The target is UPF0398 protein Sez_1569 from Streptococcus equi subsp. zooepidemicus.

Target sequence: MTAILVTGYRSFELGIFSEKDKRVAIIKKAIKRDLIAYLEEGVDWFIFTGNLGFEQWALEVANDLKKTYPLKTATIFAFETHGSTWNDRNQQHLQQFRATDFVKYSYPSYESPKQLKSYHHFLIHNTDGAYLFYDSEHETRLSYLVAAMKEQPCYPLSFLNFERLNDIADE

Starting nanobody, numbered sequentially along its chain: EVQLVESGGRLVRTGGSLRLSCAASGFTDRIDAMGWFRQAPGKEREVVAAIGREYNWSWHADFVKGRFTISRDNAKNTVYLQMNSLKPEDTAVYYCAAIDKYSDVSSDEFDYWGQGTQVTVSS

All structures and outcomes here come from computed predictions, not measurements.

Should I expect S106->G in the binder's CDR3 loop to boost binding?

Prediction: No, expect little change. Serine only grazes target N90, and glycine only grazes target F17, R89 and N90. Binder D104 and S107 gain hydrogen bonds to the target's backbone, perhaps offset by binder Y102 leaving target Y110. The starting design remains the reference, the best design so far.

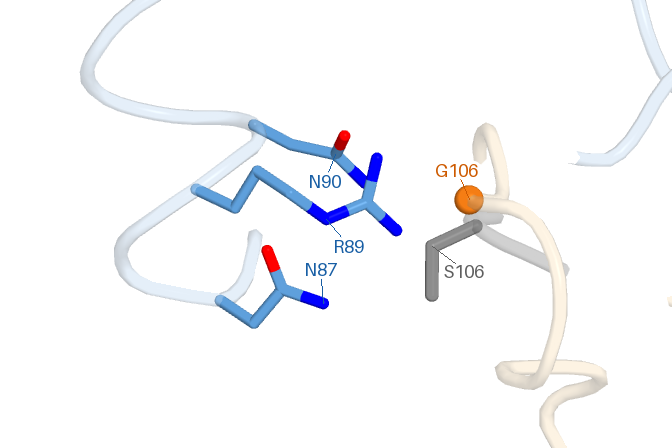
S106->G near target N87, R89 and N90, with the old residue gray, the new one orange and the target's residues blue. Only one of the repeated predictions is pictured each time, with dashes for its possible hydrogen bonds; the text counts only contacts that most of the models share.

How does W59->V in CDR2 look for binding?

Prediction: Unremarkable, with binding about the same. Tryptophan hydrogen-bonds to the backbone of target F12 and covers L14, G15 and F17, whereas the smaller valine reaches only G15. The binder shifts, and new contacts with target R141 and Y110 may compensate. The reference keeps W59.

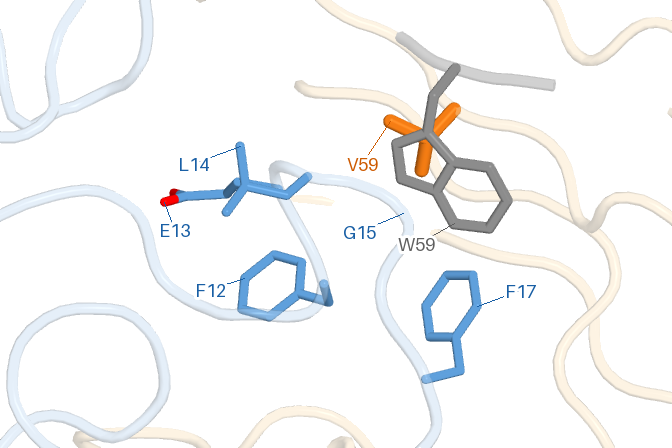
W59->V beside target F12, L14, G15 and F17.

Could V105->Y in CDR3 cost the binder some of its grip on the target?

Prediction: No, the grip stays much as before. Valine has no consistent partner, while the larger tyrosine reaches target F79, H82 and L116. The added contact brings no clear benefit, possibly because binder Y102 loses target Y110. The mutation is not kept.

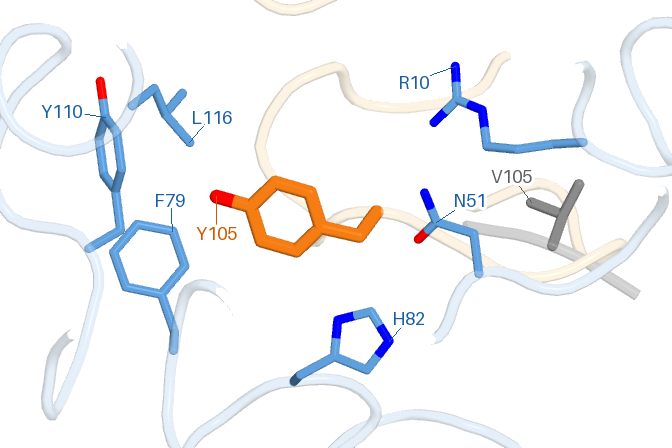
V105->Y with target F79, H82, Y110 and L116.

Would the binder bind better or worse after E109->Y in CDR3?

Prediction: Neither, it should be similar. Glutamate rests against target N87 and hydrogen-bonds to it, but tyrosine merely brushes target T85. A new hydrogen bond from binder S103 to T85, and packing of binder D32 against target R141, may make up the difference. The reference stands.

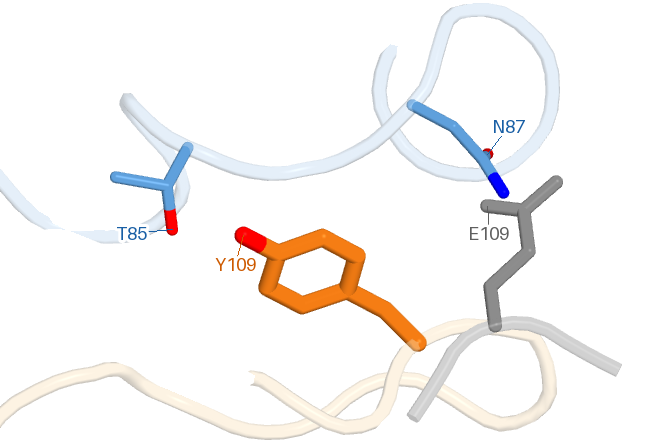
E109->Y with target T85 and N87.

Is the CDR3 combination K101->I, D104->S and V105->S harmful or helpful?

Prediction: Neither, apparently. Isoleucine settles against target R141, which the like-charged lysine scarcely met. Binder S104 adds a hydrogen bond to the existing contact with target W86, and the previously idle position 105 bonds to target N90. Losing the packing at target Y110 and the hydrogen bond to N87 may cancel these gains. The candidate is set aside.

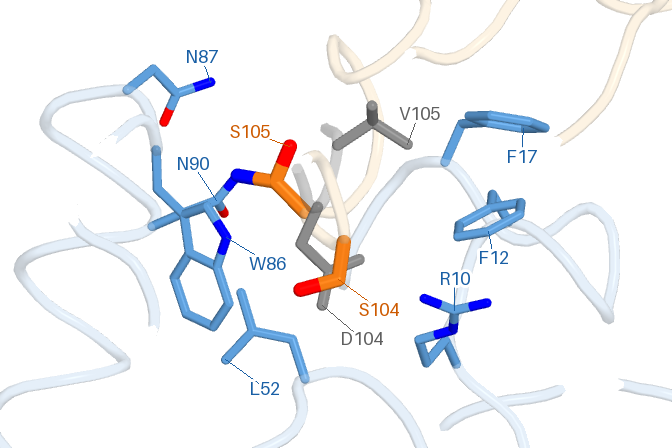
D104->S and V105->S near target W86, N87 and N90.

Tighter or looser binding after N56->T in CDR2, with D104->S and S106->G in CDR3?

Prediction: Tighter. Threonine hydrogen-bonds to the backbone of target E139, in a loop that asparagine only skimmed. Binder S104 lies less closely against target W86 than aspartate did, and G106, like the serine before it, makes only light contact. Their neighbors engage instead: S103 bonds through its backbone to target T85, and S107 meets W86.

Smaller residues may help CDR3 settle, but no single mutation can take the credit. All three enter the new reference.

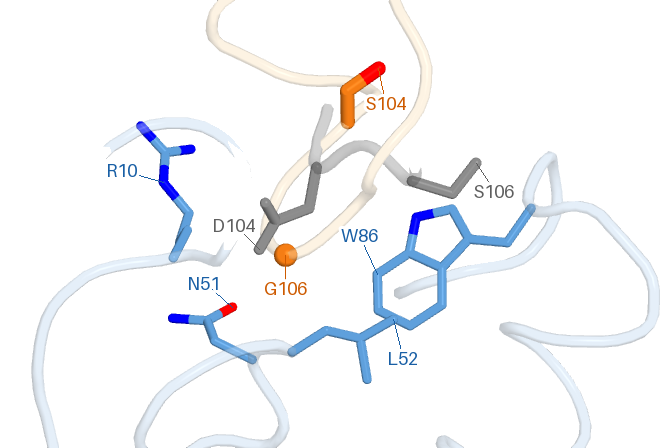
S106->G and D104->S with target R10, N51, L52 and W86, the old binder overlaid on the new pose.

Should I expect V105->S in CDR3 to boost binding?

Prediction: No, expect no real change. In this reference, valine leans on target H82. The polar serine instead hydrogen-bonds to target R10 and, through its backbone, to W86, while binder S107 loses its W86 contact. The exchange seems even, and the reference keeps valine.

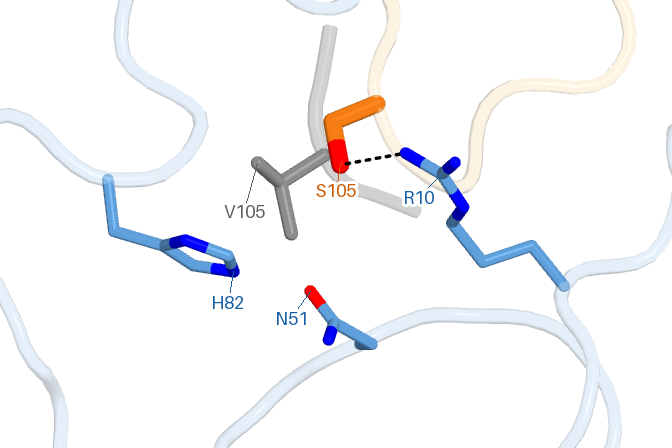
V105->S near target R10, N51 and H82.

How does Y55->G in CDR2, with K101->P, S103->R and V105->S in CDR3, look for binding?

Prediction: Poor; binding deteriorates. Glycine removes a ring that lay across target E139, T140, R141 and Y144, and arginine gives up position 103's backbone bond to target T85. Binder W57 also loses its hold on E139, and binder D32 its salt bridge to target R10.

Proline replaces a backbone bond to R141 with packing, and S105 gains bonds to target N51, L52 and H82, apparently too little in return. The missing ring is a plausible cause, though it is not isolated. The candidate is dropped.

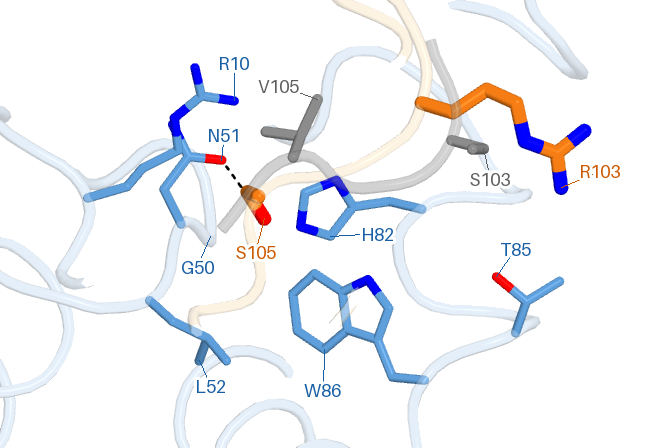
V105->S and S103->R among target R10, N51, L52, H82, T85 and W86.

Could K101->I, Y102->P and V105->S in CDR3 cost the binder some of its grip?

Prediction: Yes, the grip loosens. Position 101 loses its backbone hydrogen bond to target R141, and proline fails to replace tyrosine's contact with target Y110. Serine meets target R10 and F12 instead of H82. Bonds to target T85 and N90 also disappear, suggesting that the loop fits less well. The reference is unchanged.

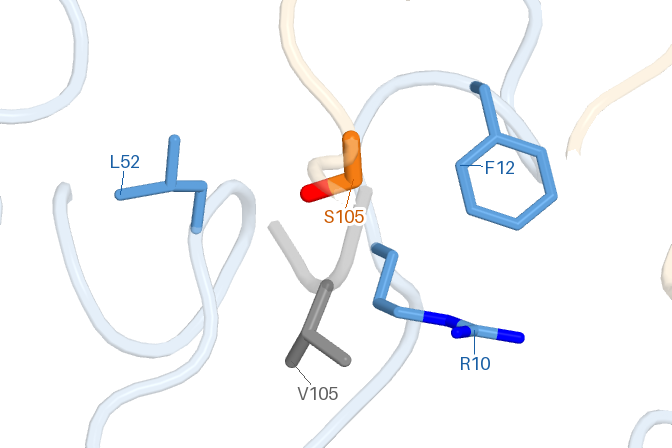
V105->S with target R10, F12 and L52, the old binder overlaid on the new pose.

Would the binder bind better or worse after W57->E and S58->H in CDR2, with V105->S and D108->V in CDR3?

Prediction: Far worse, apparently. This candidate cannot be placed reliably on the target, so only the old contacts offer clues. Binder W57 spans target F12, E13 and H138 through T140, and a glutamate there would trade a broad ring for negative charge near E13 and E139. Valine cannot reproduce D108's salt bridge to target R89 or its side chain's capacity to bond with N90. Binder S58 only grazes target H138, and V105 touches H82. The blame cannot be apportioned, and none of the mutations is kept.

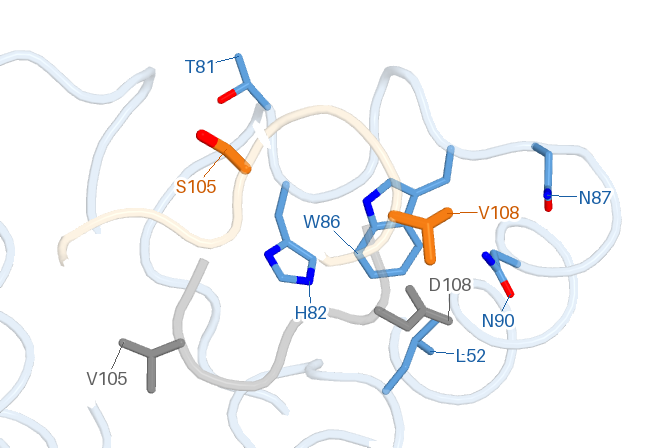
D108->V and V105->S with target H82, W86, N87 and N90, the old binder overlaid on the new pose.

Is S103->L in CDR3 harmful or helpful?

Prediction: Neither, apparently. Leucine rests against target T85, replacing a backbone hydrogen bond. Binder S104 picks up bonds to the backbone of target T85 and W86, while other contacts at target W86, N90 and Y144 lapse, probably evening things out. The reference retains S103.

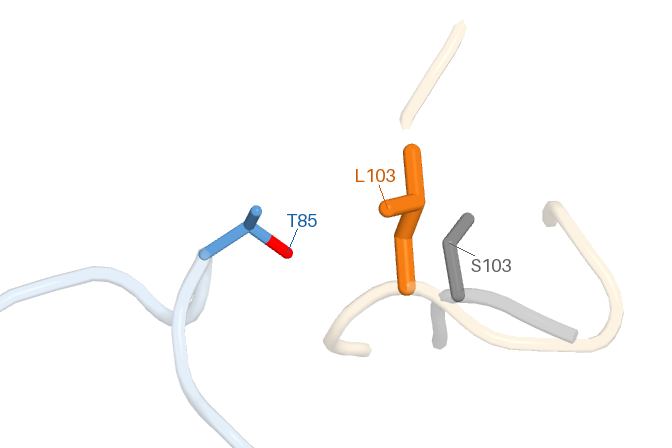
S103->L beside target T85.

Tighter or looser binding after Y55->F in CDR2?

Prediction: Slightly tighter. Phenylalanine covers target E139, T140, R141 and Y144 just as tyrosine does, so the hydroxyl seems dispensable. Binder E54 gains a salt bridge to R141, which may outweigh binder T56 losing its bond to the E139 backbone. This candidate becomes the reference.

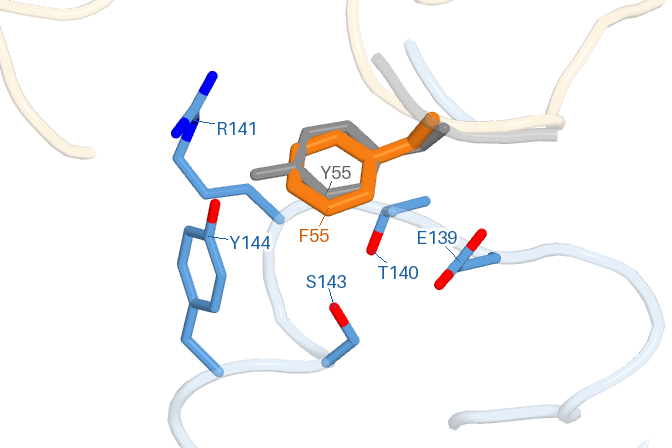
Y55->F with target E139, T140, R141 and Y144.

Should I expect T56->R in CDR2, with G106->L and D108->Y in CDR3, to boost binding?

Prediction: No, expect a decline. Arginine, like threonine, hardly engages target E139. Leucine contacts target R10, S11 and N51 through G53 and bonds through its backbone to N90, but forfeits glycine's backbone bonds to N51 and L52. Tyrosine swaps aspartate's bond to N90 for contact with target F17, S18 and R89. Binder W57 also loses its backbone bond to E139. Together, the bulkier side chains may disrupt close polar pairing. The reference stays.

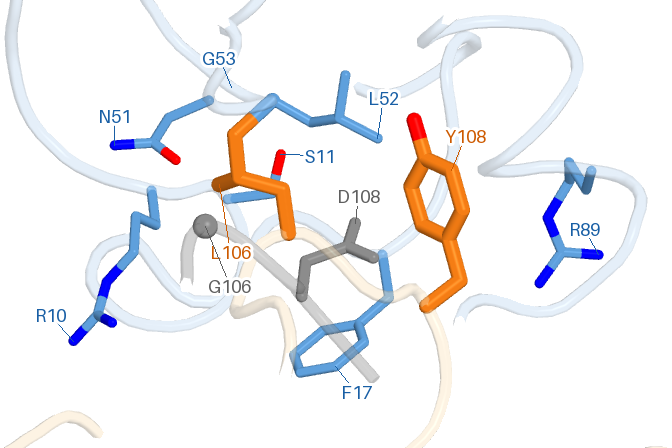
G106->L and D108->Y with target R10, F17, N51, L52 and R89, the old binder overlaid on the new pose.

How does the CDR3 combination K101->I, Y102->P, V105->S and E109->D look for binding?

Prediction: Promising: binding improves. Isoleucine keeps contact with target R141 without lysine's repelling charge, and proline preserves contact with target Y110. Position 105 exchanges a backbone bond to target H82 for packing against W86. The shorter aspartate still holds the backbone of target N87, though it loses glutamate's other bonds to N87 and N90. Binder G106 now pairs with the backbone of target S11 and F12 rather than L52.

The first three mutations were predicted to weaken binding earlier. Both E109->D and the F55 background differ here, so the reversal may reflect a cooperative reseating of the loop. All four are kept.

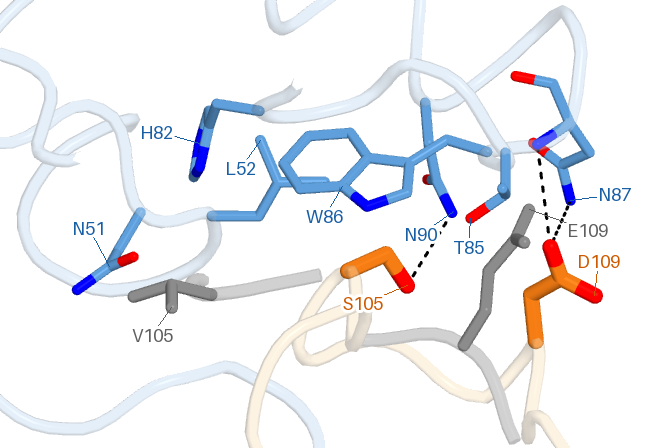
E109->D and V105->S near target H82, W86, N87 and N90.

The best design overall carries Y55->F, N56->T, K101->I, Y102->P, D104->S, V105->S, S106->G and E109->D. It has a confidently modelled interface and is predicted to bind far better than the start.

Final sequence: EVQLVESGGRLVRTGGSLRLSCAASGFTDRIDAMGWFRQAPGKEREVVAAIGREFTWSWHADFVKGRFTISRDNAKNTVYLQMNSLKPEDTAVYYCAAIDIPSSSGSDDFDYWGQGTQVTVSS

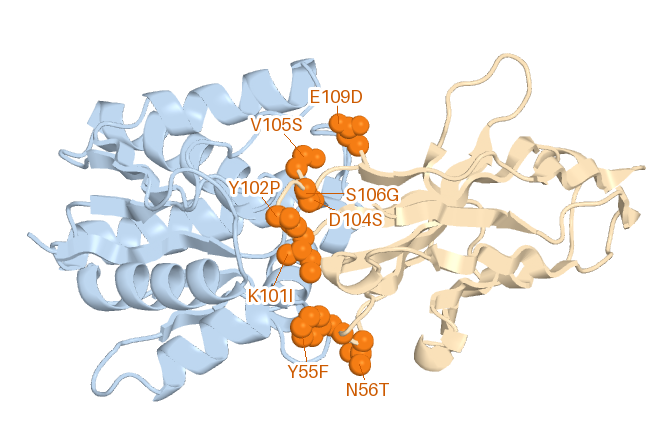
The whole final complex, target pale blue and binder pale orange, with side chains that differ from the start as orange spheres.

Against this target, the predictions favor aromatic side chains in CDR2: F55 across target E139 through R141 and Y144, and W57 between target F12 and the H138 to T140 loop. Binder V47, W59, I99 and F110 supply hydrophobic cover around target F12 and F17, although position 59 tolerates valine. Acidic binder D32 pairs with target R10 and R141, and E54 with R141, while an uncharged residue at binder position 101 appears to suit that positive patch.

In CDR3, they favor small residues at 104 through 106, with glycine's backbone close to the target's, and aspartate at 109 beside target N87. These gains appear only in combination, and extra contact alone is no guarantee. The combinations to avoid are those that strip the ring from 55, make 57 acidic while removing the charge at 108, or crowd 56, 106 and 108 with bulky side chains.